Designing a nanobody against a DUF4919 domain-containing protein

How can a binder cover a surface that is both charged and greasy? This site on a DUF4919 domain-containing protein from Actinomycetes mixes acidic and hydrophobic side chains across helices and loops. Burying the hydrophobic ones usually pays, while burying a charge without a partner has a cost. The structures and binding outcomes here are a model's plausible guesses, and none has been measured.

Target sequence: MSFDQSMETYALDPTPEHLEVLQRDIMALPDYDPLVQIAAVTTPLQQAGDHQGIVDALTSRMPGLFLAPGAHARLFRAYTELGDQAAADRERKFALLSMDAIRSSGTGEEEHPFRVLRVEDQYEVLAALGQHPSSQRTLSDERGDFDVHTVGEDREVWFELLWRERDRED

Starting nanobody: EVQLVESGGGLVQAGESLRLSCAASGSISNFLFIGWYRQPPGKQREGVAAIAKSGRTYYAESVKGRFAISKANAKNTVYLQMNSLRPEDTAVYYCKVNTFTAAYWGQGTQVTVSS

A model of the two together, with the target as the first chain:
């Protein structure tokens, strides 16, 4: 299934099965980068008030940033500042859909980790949960590949790294 | 689907100029981002220059002041003017366009700069 088809299918009917297909198609895109640093690219532009620069930086990386909640949220805010309400509304919808895709994939517990397409998406989820990570570790075993964040005295939030699971299955 | 065809590459001496063209099969006025990338021998592909839908241009530091990107919407063509060429500019040059849902690449054109 093409990315265009799986994106439209998931946006209209967000089931776990449609999400799995879309995530697979995203990871197959040439522009997909699980280590992308959206914050590093956009923070200087935000500090300069360069909203068009934010749009240009993020759209030059599409479609590979699709379902990155941090990218869609930043596009939403930038388009809002530029007065492009149609684009802003579209990006707000995708920001909500992107966050819901991750947050509905698990609870963040070891037995039910959140499932992510990108390292940076983890920090967007942690911020949305009001969690402040103090440390992290990477774990690989027969269950999969994970990043585990310490978020207080005795609490952890677990993320499964989907691009590494896909590589093992191939 | 959009097809992109690069042209204008070749063998030149250091200090000379070349102009690359990227002809699109459809209107370029609606593309979100149009860029030139290059792959030097034995290295990874790297960004060179880009022009956004807004008309704003972007350049890699290594080519600033020497290269200029432009577009001609009526001709559905993007240009890369390359001046003061150096041996390290030797690469296969690709054009790329982004829409919201797709990225399209050209086949590439070879640029070779001899000392």

Numbering runs sequentially along each chain and follows no antibody scheme. Every substitution is in the nanobody, and each variant is compared with the working design, the best so far.

1. Do I34W and A52L together improve predicted binding? Ile34 in CDR1 has no steady target contact, and Ala52 in CDR2 rests against the target's Asp56. No, they make it far worse, and no reliable pose emerges. Both substitutions add bulk, which may crowd the interface or the nanobody itself, but their effects cannot be separated.

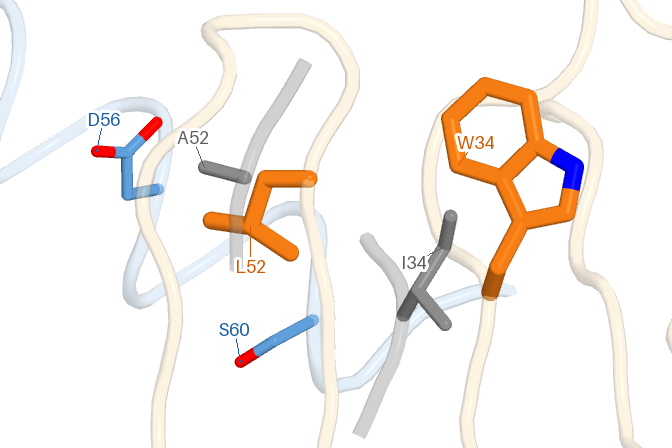
A52L and I34W near the target's Asp56 and Ser60, with old side chains in gray, new ones in orange and target residues in blue. Only one of the repeated predictions is pictured each time, with dashes for its possible hydrogen bonds; only those that persist from model to model count as bonds in the text.

2. What is the expected outcome of A103Y? Ala103 in CDR3 only grazes the target's Asp31, Met62 and Pro63. Binding is likely impaired, and the variant cannot be placed with confidence. A light contact need not mean spare room, and the ring may be too large here.

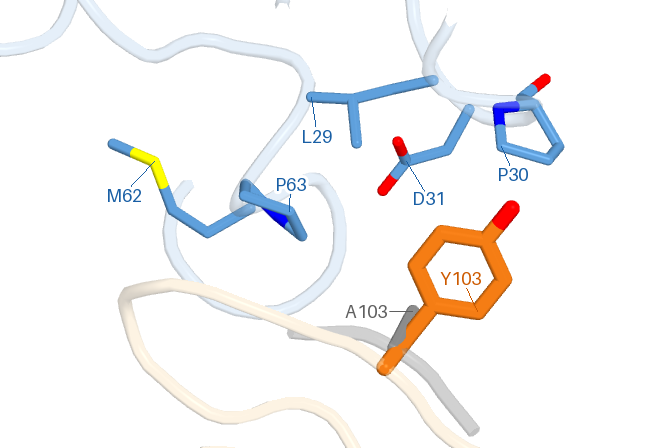
A103Y with the target's Leu29, Pro30, Asp31, Met62 and Pro63.

3. Is it correct that a variant with A52R and K96R outperforms the working design? Ala52 touches the target's Asp56, and Lys96 in CDR3 forms a salt bridge with the target's Asp31. No, it is predicted to underperform badly, with no dependable pose. Arginine complements aspartate in charge, but its broad tip may not fit at one or both positions. The starting nanobody remains the working design.

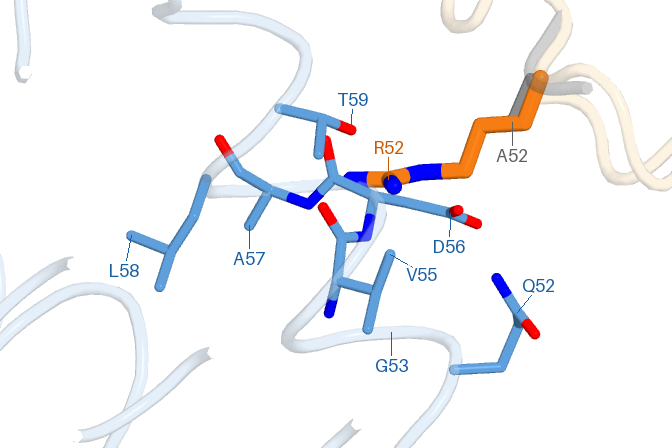
A52R, overlaid on the earlier design's pose, with the target's Gln52, Asp56, Thr59 and their neighbors.

4. Is a variant with F100I and A102K a weaker or stronger partner? In CDR3, Phe100 lies against the target's Phe66, Arg90 and Phe94, while Ala102 just brushes its Pro63. Stronger, the prediction suggests, and both substitutions are carried forward. Ile100 meets the target's Met62, and Lys102 its Asp4. Nanobody Lys96 gains a hydrogen bond to the target backbone at Ser60, and Asn98 trades its backbone bond at Met62 for one at Thr59. Ala103 settles onto the target's Pro63, while Ala52 eases away from its Asp56. The loop seems to seat better, though neither substitution can be credited alone.

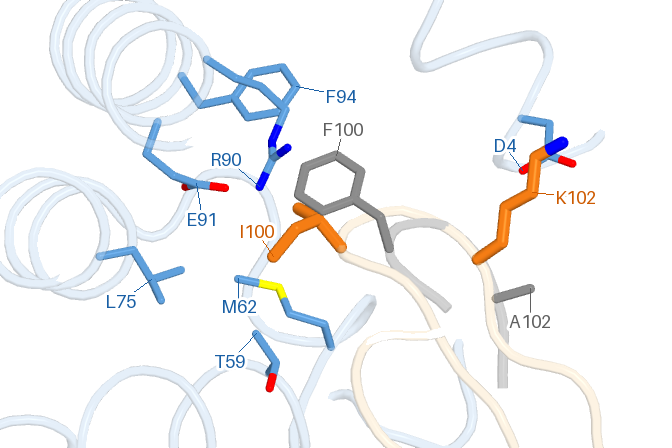
F100I and A102K with target residues including Asp4, Met62, Arg90 and Phe94.

5. Does A103Y lose affinity in this new background, where Ala103 sits against the target's Pro63? Yes, a large loss is predicted, and no convincing pose is found. The methyl group already reaches the proline, so a tyrosine probably disturbs the seating of the loop.

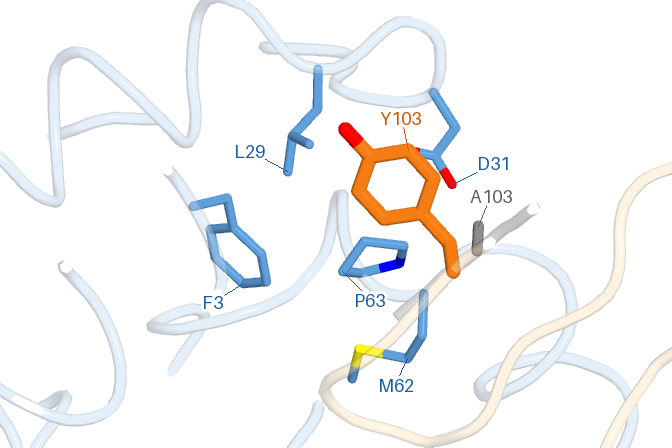
A103Y with the target's Phe3, Leu29, Asp31, Met62 and Pro63.

6. Is binding preserved with K102F, which replaces the lysine lying against the target's Asp4? No, modelled binding is reduced. Phe102 touches the target's Phe3, Asp4 and Met7. Nanobody Ile100 shifts from the target's Met62 to its Arg90, and Asn98 regains its bond to the backbone of Met62. Despite the added hydrophobic contact, a positive, flexible side chain seems to suit the neighborhood of Asp4 better than a ring.

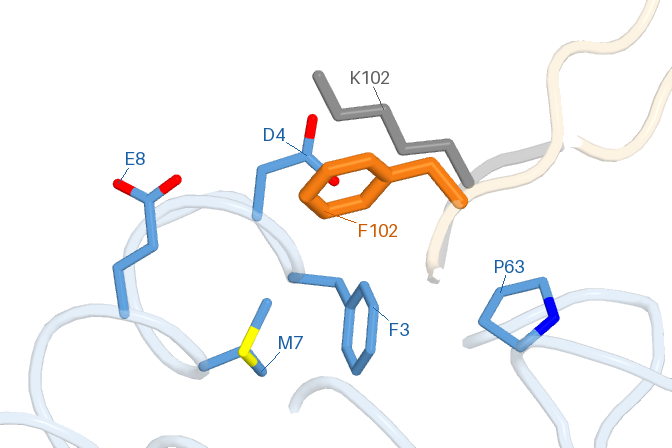
K102F with the target's Phe3, Asp4, Met7, Glu8 and Pro63.

7. Does combining I34M with A103Y improve binding? Ile34 still makes no regular target contact, and Ala103 rests on the target's Pro63. No, predicted binding is much worse, with no trustworthy pose. Tyr103 alone brings a large loss in this background, so methionine evidently does not rescue it, and the effect of I34M itself stays unknown.

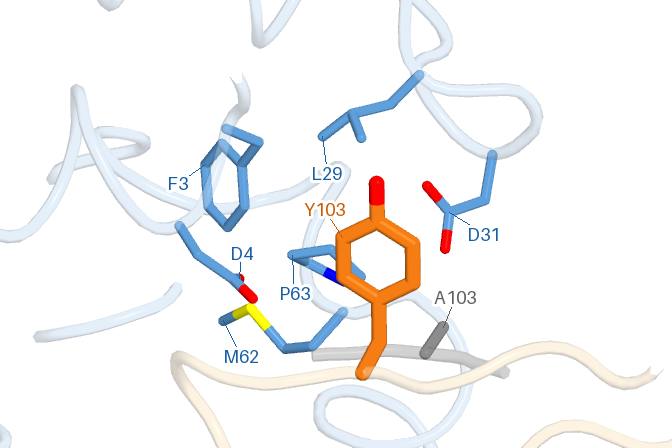
A103Y with target residues including Leu29, Asp31, Met62 and Pro63.

8. How is A52P expected to compare with the working design, in which Ala52 makes only glancing contact with the target's Asp56? Binding is likely improved, and Pro52 is kept. The proline presses against Asp56, while nanobody Ser54 gains contact with the target's Gln52 and Thr101 with its Phe94. A compact ring may close a small gap and stiffen CDR2 without needing the room that leucine or arginine would, although those two appear only alongside other substitutions.

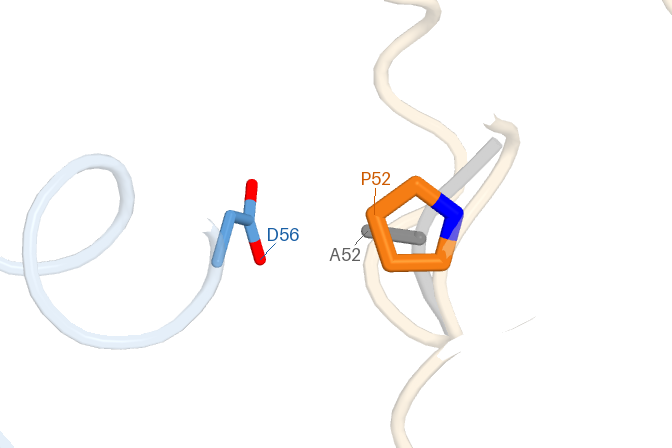
A52P beside the target's Asp56.

9. Is it fair to say that a variant with N98L and T101W outperforms the working design? In CDR3, Asn98 hydrogen-bonds to the target backbone at Thr59, and Thr101 nestles among the target's Met7, Phe66 and Phe94. No, it is computed to underperform. Leu98 touches the target's Thr59 and Met62 but cannot make the hydrogen bond, and Trp101 lies against its Asp4, Met7 and Glu8, away from the two phenylalanines. Nanobody Ile100 swaps the target's Met62 and Phe94 for Arg90, and Leu32 loses the target's Thr59. Lys102 gains a salt bridge with the target's Asp4, apparently too little to compensate. Either substitution could be responsible.

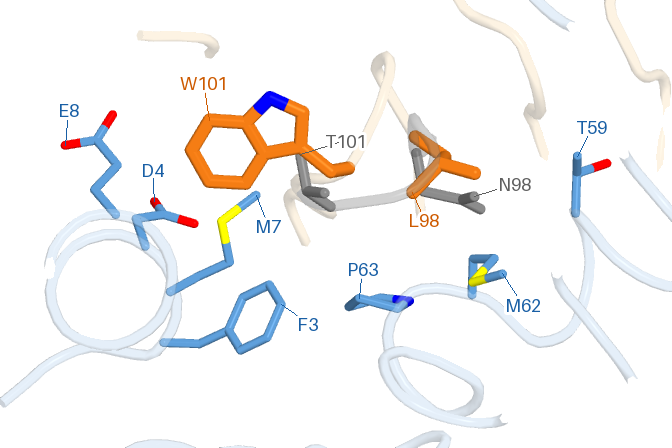
N98L and T101W with target residues including Asp4, Met7, Glu8, Thr59 and Met62.

10. Does S54Y make a weaker or stronger partner? Ser54 in CDR2 sits against the target's Gln52. Much weaker, by prediction, and the complex has no well-defined pose. CDR2 probably runs too close to the target helix to accommodate an aromatic ring here.

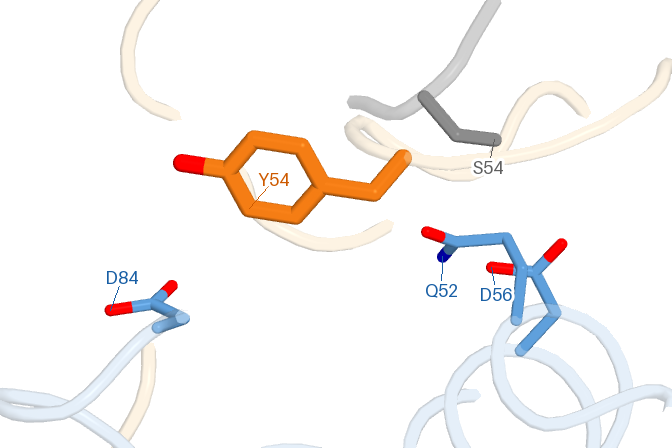
S54Y, overlaid on the earlier design's pose, with the target's Gln52, Asp56 and Asp84.

11. Does A103Y lose affinity now that Pro52 is in place? Ala103 still contacts the target's Pro63. Yes, the model indicates a loss. This time there is a pose: Tyr103 spreads over the target's Leu29, Pro30 and Pro63, but nanobody Lys102 comes away from the target's Asp4. The ring may find room only by displacing its neighbor, consistent with a position that prefers something small.

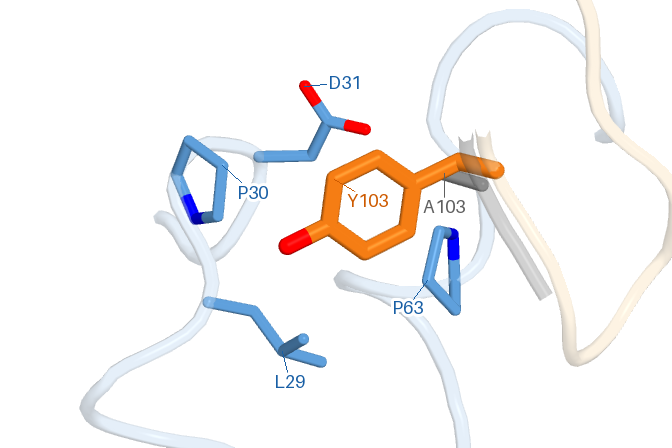
A103Y with the target's Leu29, Pro30, Asp31 and Pro63.

12. Is binding preserved with S54I, which replaces the serine next to the target's Gln52? No, it is predicted to fall sharply, and no reliable pose remains. Isoleucine and tyrosine differ in shape, but both are larger and greasier than serine. Together they suggest that this spot needs a small side chain, a polar one, or both.

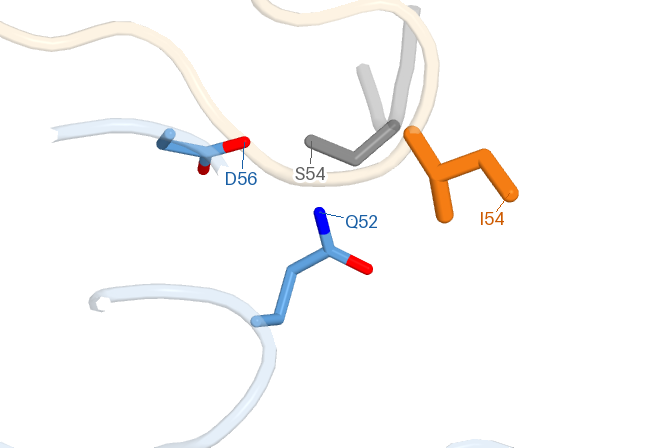
S54I, overlaid on the earlier design's pose, with the target's Gln52 and Asp56.

13. Does K96I improve binding? Lys96 pairs with the target's Asp31 and hydrogen-bonds to the target backbone at Ser60 and Met62. No, computed binding is far worse, and the variant has no settled pose. Isoleucine offers neither charge nor a side-chain hydrogen-bond donor, so it probably leaves these target groups unsatisfied. The earlier variant containing Arg96 keeps the charge, but its second substitution leaves open whether arginine could serve.

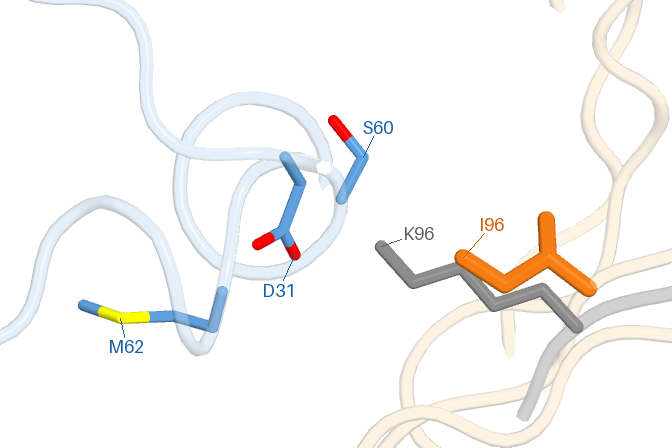
K96I with the target's Asp31, Ser60 and Met62.

14. What outcome is expected from Y58L? Tyr58 in CDR2 both leans on the target's Asp56 and hydrogen-bonds to it. Binding is likely to be severely impaired. Leu58 still touches Asp56, and nanobody Arg45 picks up a contact with the target's Pro30, but the hydrogen bond is gone. Covering a carboxylate without giving it a polar partner is a plausible reason for the loss.

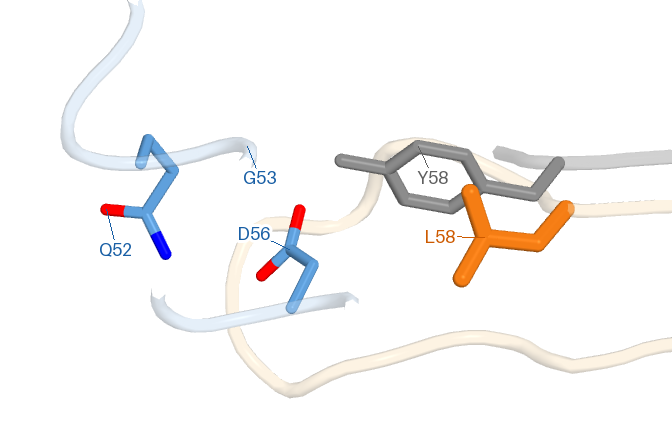
Y58L with the target's Gln52, Gly53 and Asp56.

15. Would it be correct to say that R56Y outperforms the working design? The nanobody's Arg56, in CDR2, forms a salt bridge with the target's Asp50 and lies along its Gln52. No, it falls far behind in the prediction, with no credible pose. Tyrosine cannot supply the positive charge, which suggests that the salt bridge helps anchor this edge of the interface.

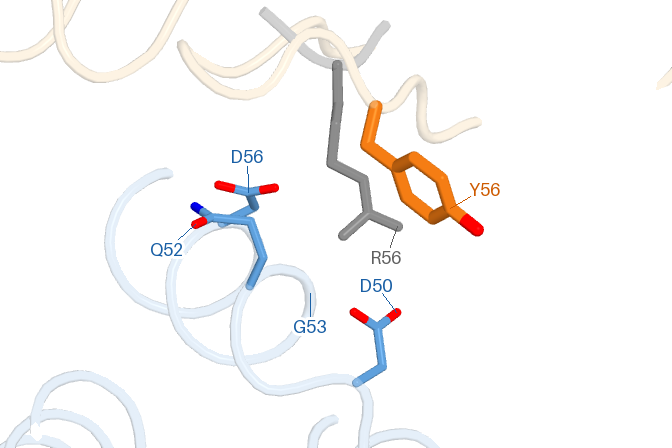
R56Y with the target's Asp50, Gln52, Gly53 and Asp56.

16. Is the L32D variant a weaker or stronger partner? Leu32 in CDR1 rests against the target's Thr59. Stronger, it appears from the model, and Asp32 joins the working design. The aspartate touches the same threonine and makes no new salt bridge or hydrogen bond, so the contacts do not explain the gain.

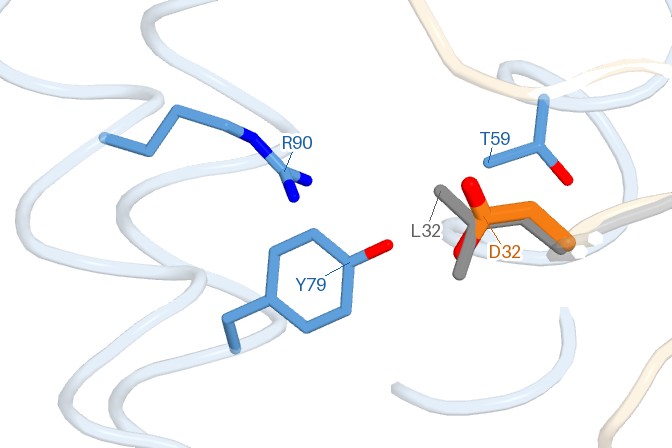
L32D with the target's Thr59, Tyr79 and Arg90.

The best design overall carries L32D, A52P, F100I and A102K. It is predicted to bind far better than the starting nanobody, and its interface is modelled with confidence.

Final nanobody: EVQLVESGGGLVQAGESLRLSCAASGSISNFDFIGWYRQPPGKQREGVAAIPKSGRTYYAESVKGRFAISKANAKNTVYLQMNSLRPEDTAVYYCKVNTITKAYWGQGTQVTVSS

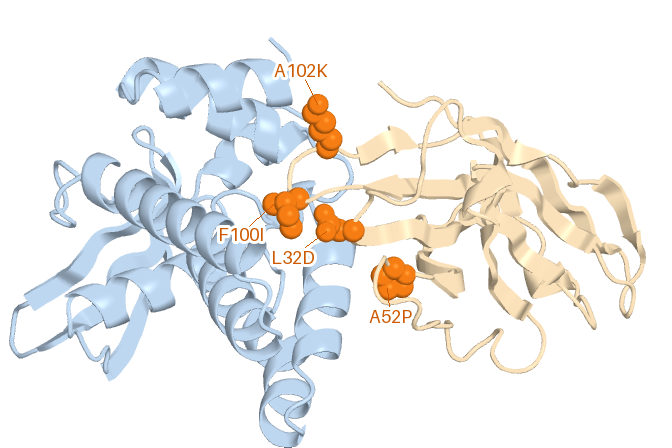
The whole final complex, with the target in pale blue, the nanobody in pale orange and the side chains that differ from the start as orange spheres.

What, then, does this target want? The predictions favor a polar partner for each of its central aspartates: nanobody Lys96 for the target's Asp31 and nearby backbone, Arg56 for its Asp50, and Tyr58 for its Asp56. Nanobody Ser54 also hydrogen-bonds to the target's Asp56 in the final model, and Asn98 bonds to the target backbone at Thr59 and Met62.

Where the chains come close, the predictions favor compact nanobody residues: proline at 52, serine at 54 and alanine at 103. Moderately sized Ile100 and Thr101 cover the target's hydrophobic patch of Met7, Met62, Phe66 and Phe94, though neither is tested alone. Lysine is preferred to phenylalanine at nanobody position 102, beside the target's Asp4. Aspartate is preferred to leucine at position 32, which lies with Phe33, left unchanged throughout, against the target's Thr59.

The predictions argue against bulk at nanobody positions 54 and 103, and against trading a salt bridge or hydrogen bond for hydrophobic contact at 56, 58 or 96. On this surface, touching more of the target is not enough to improve predicted binding.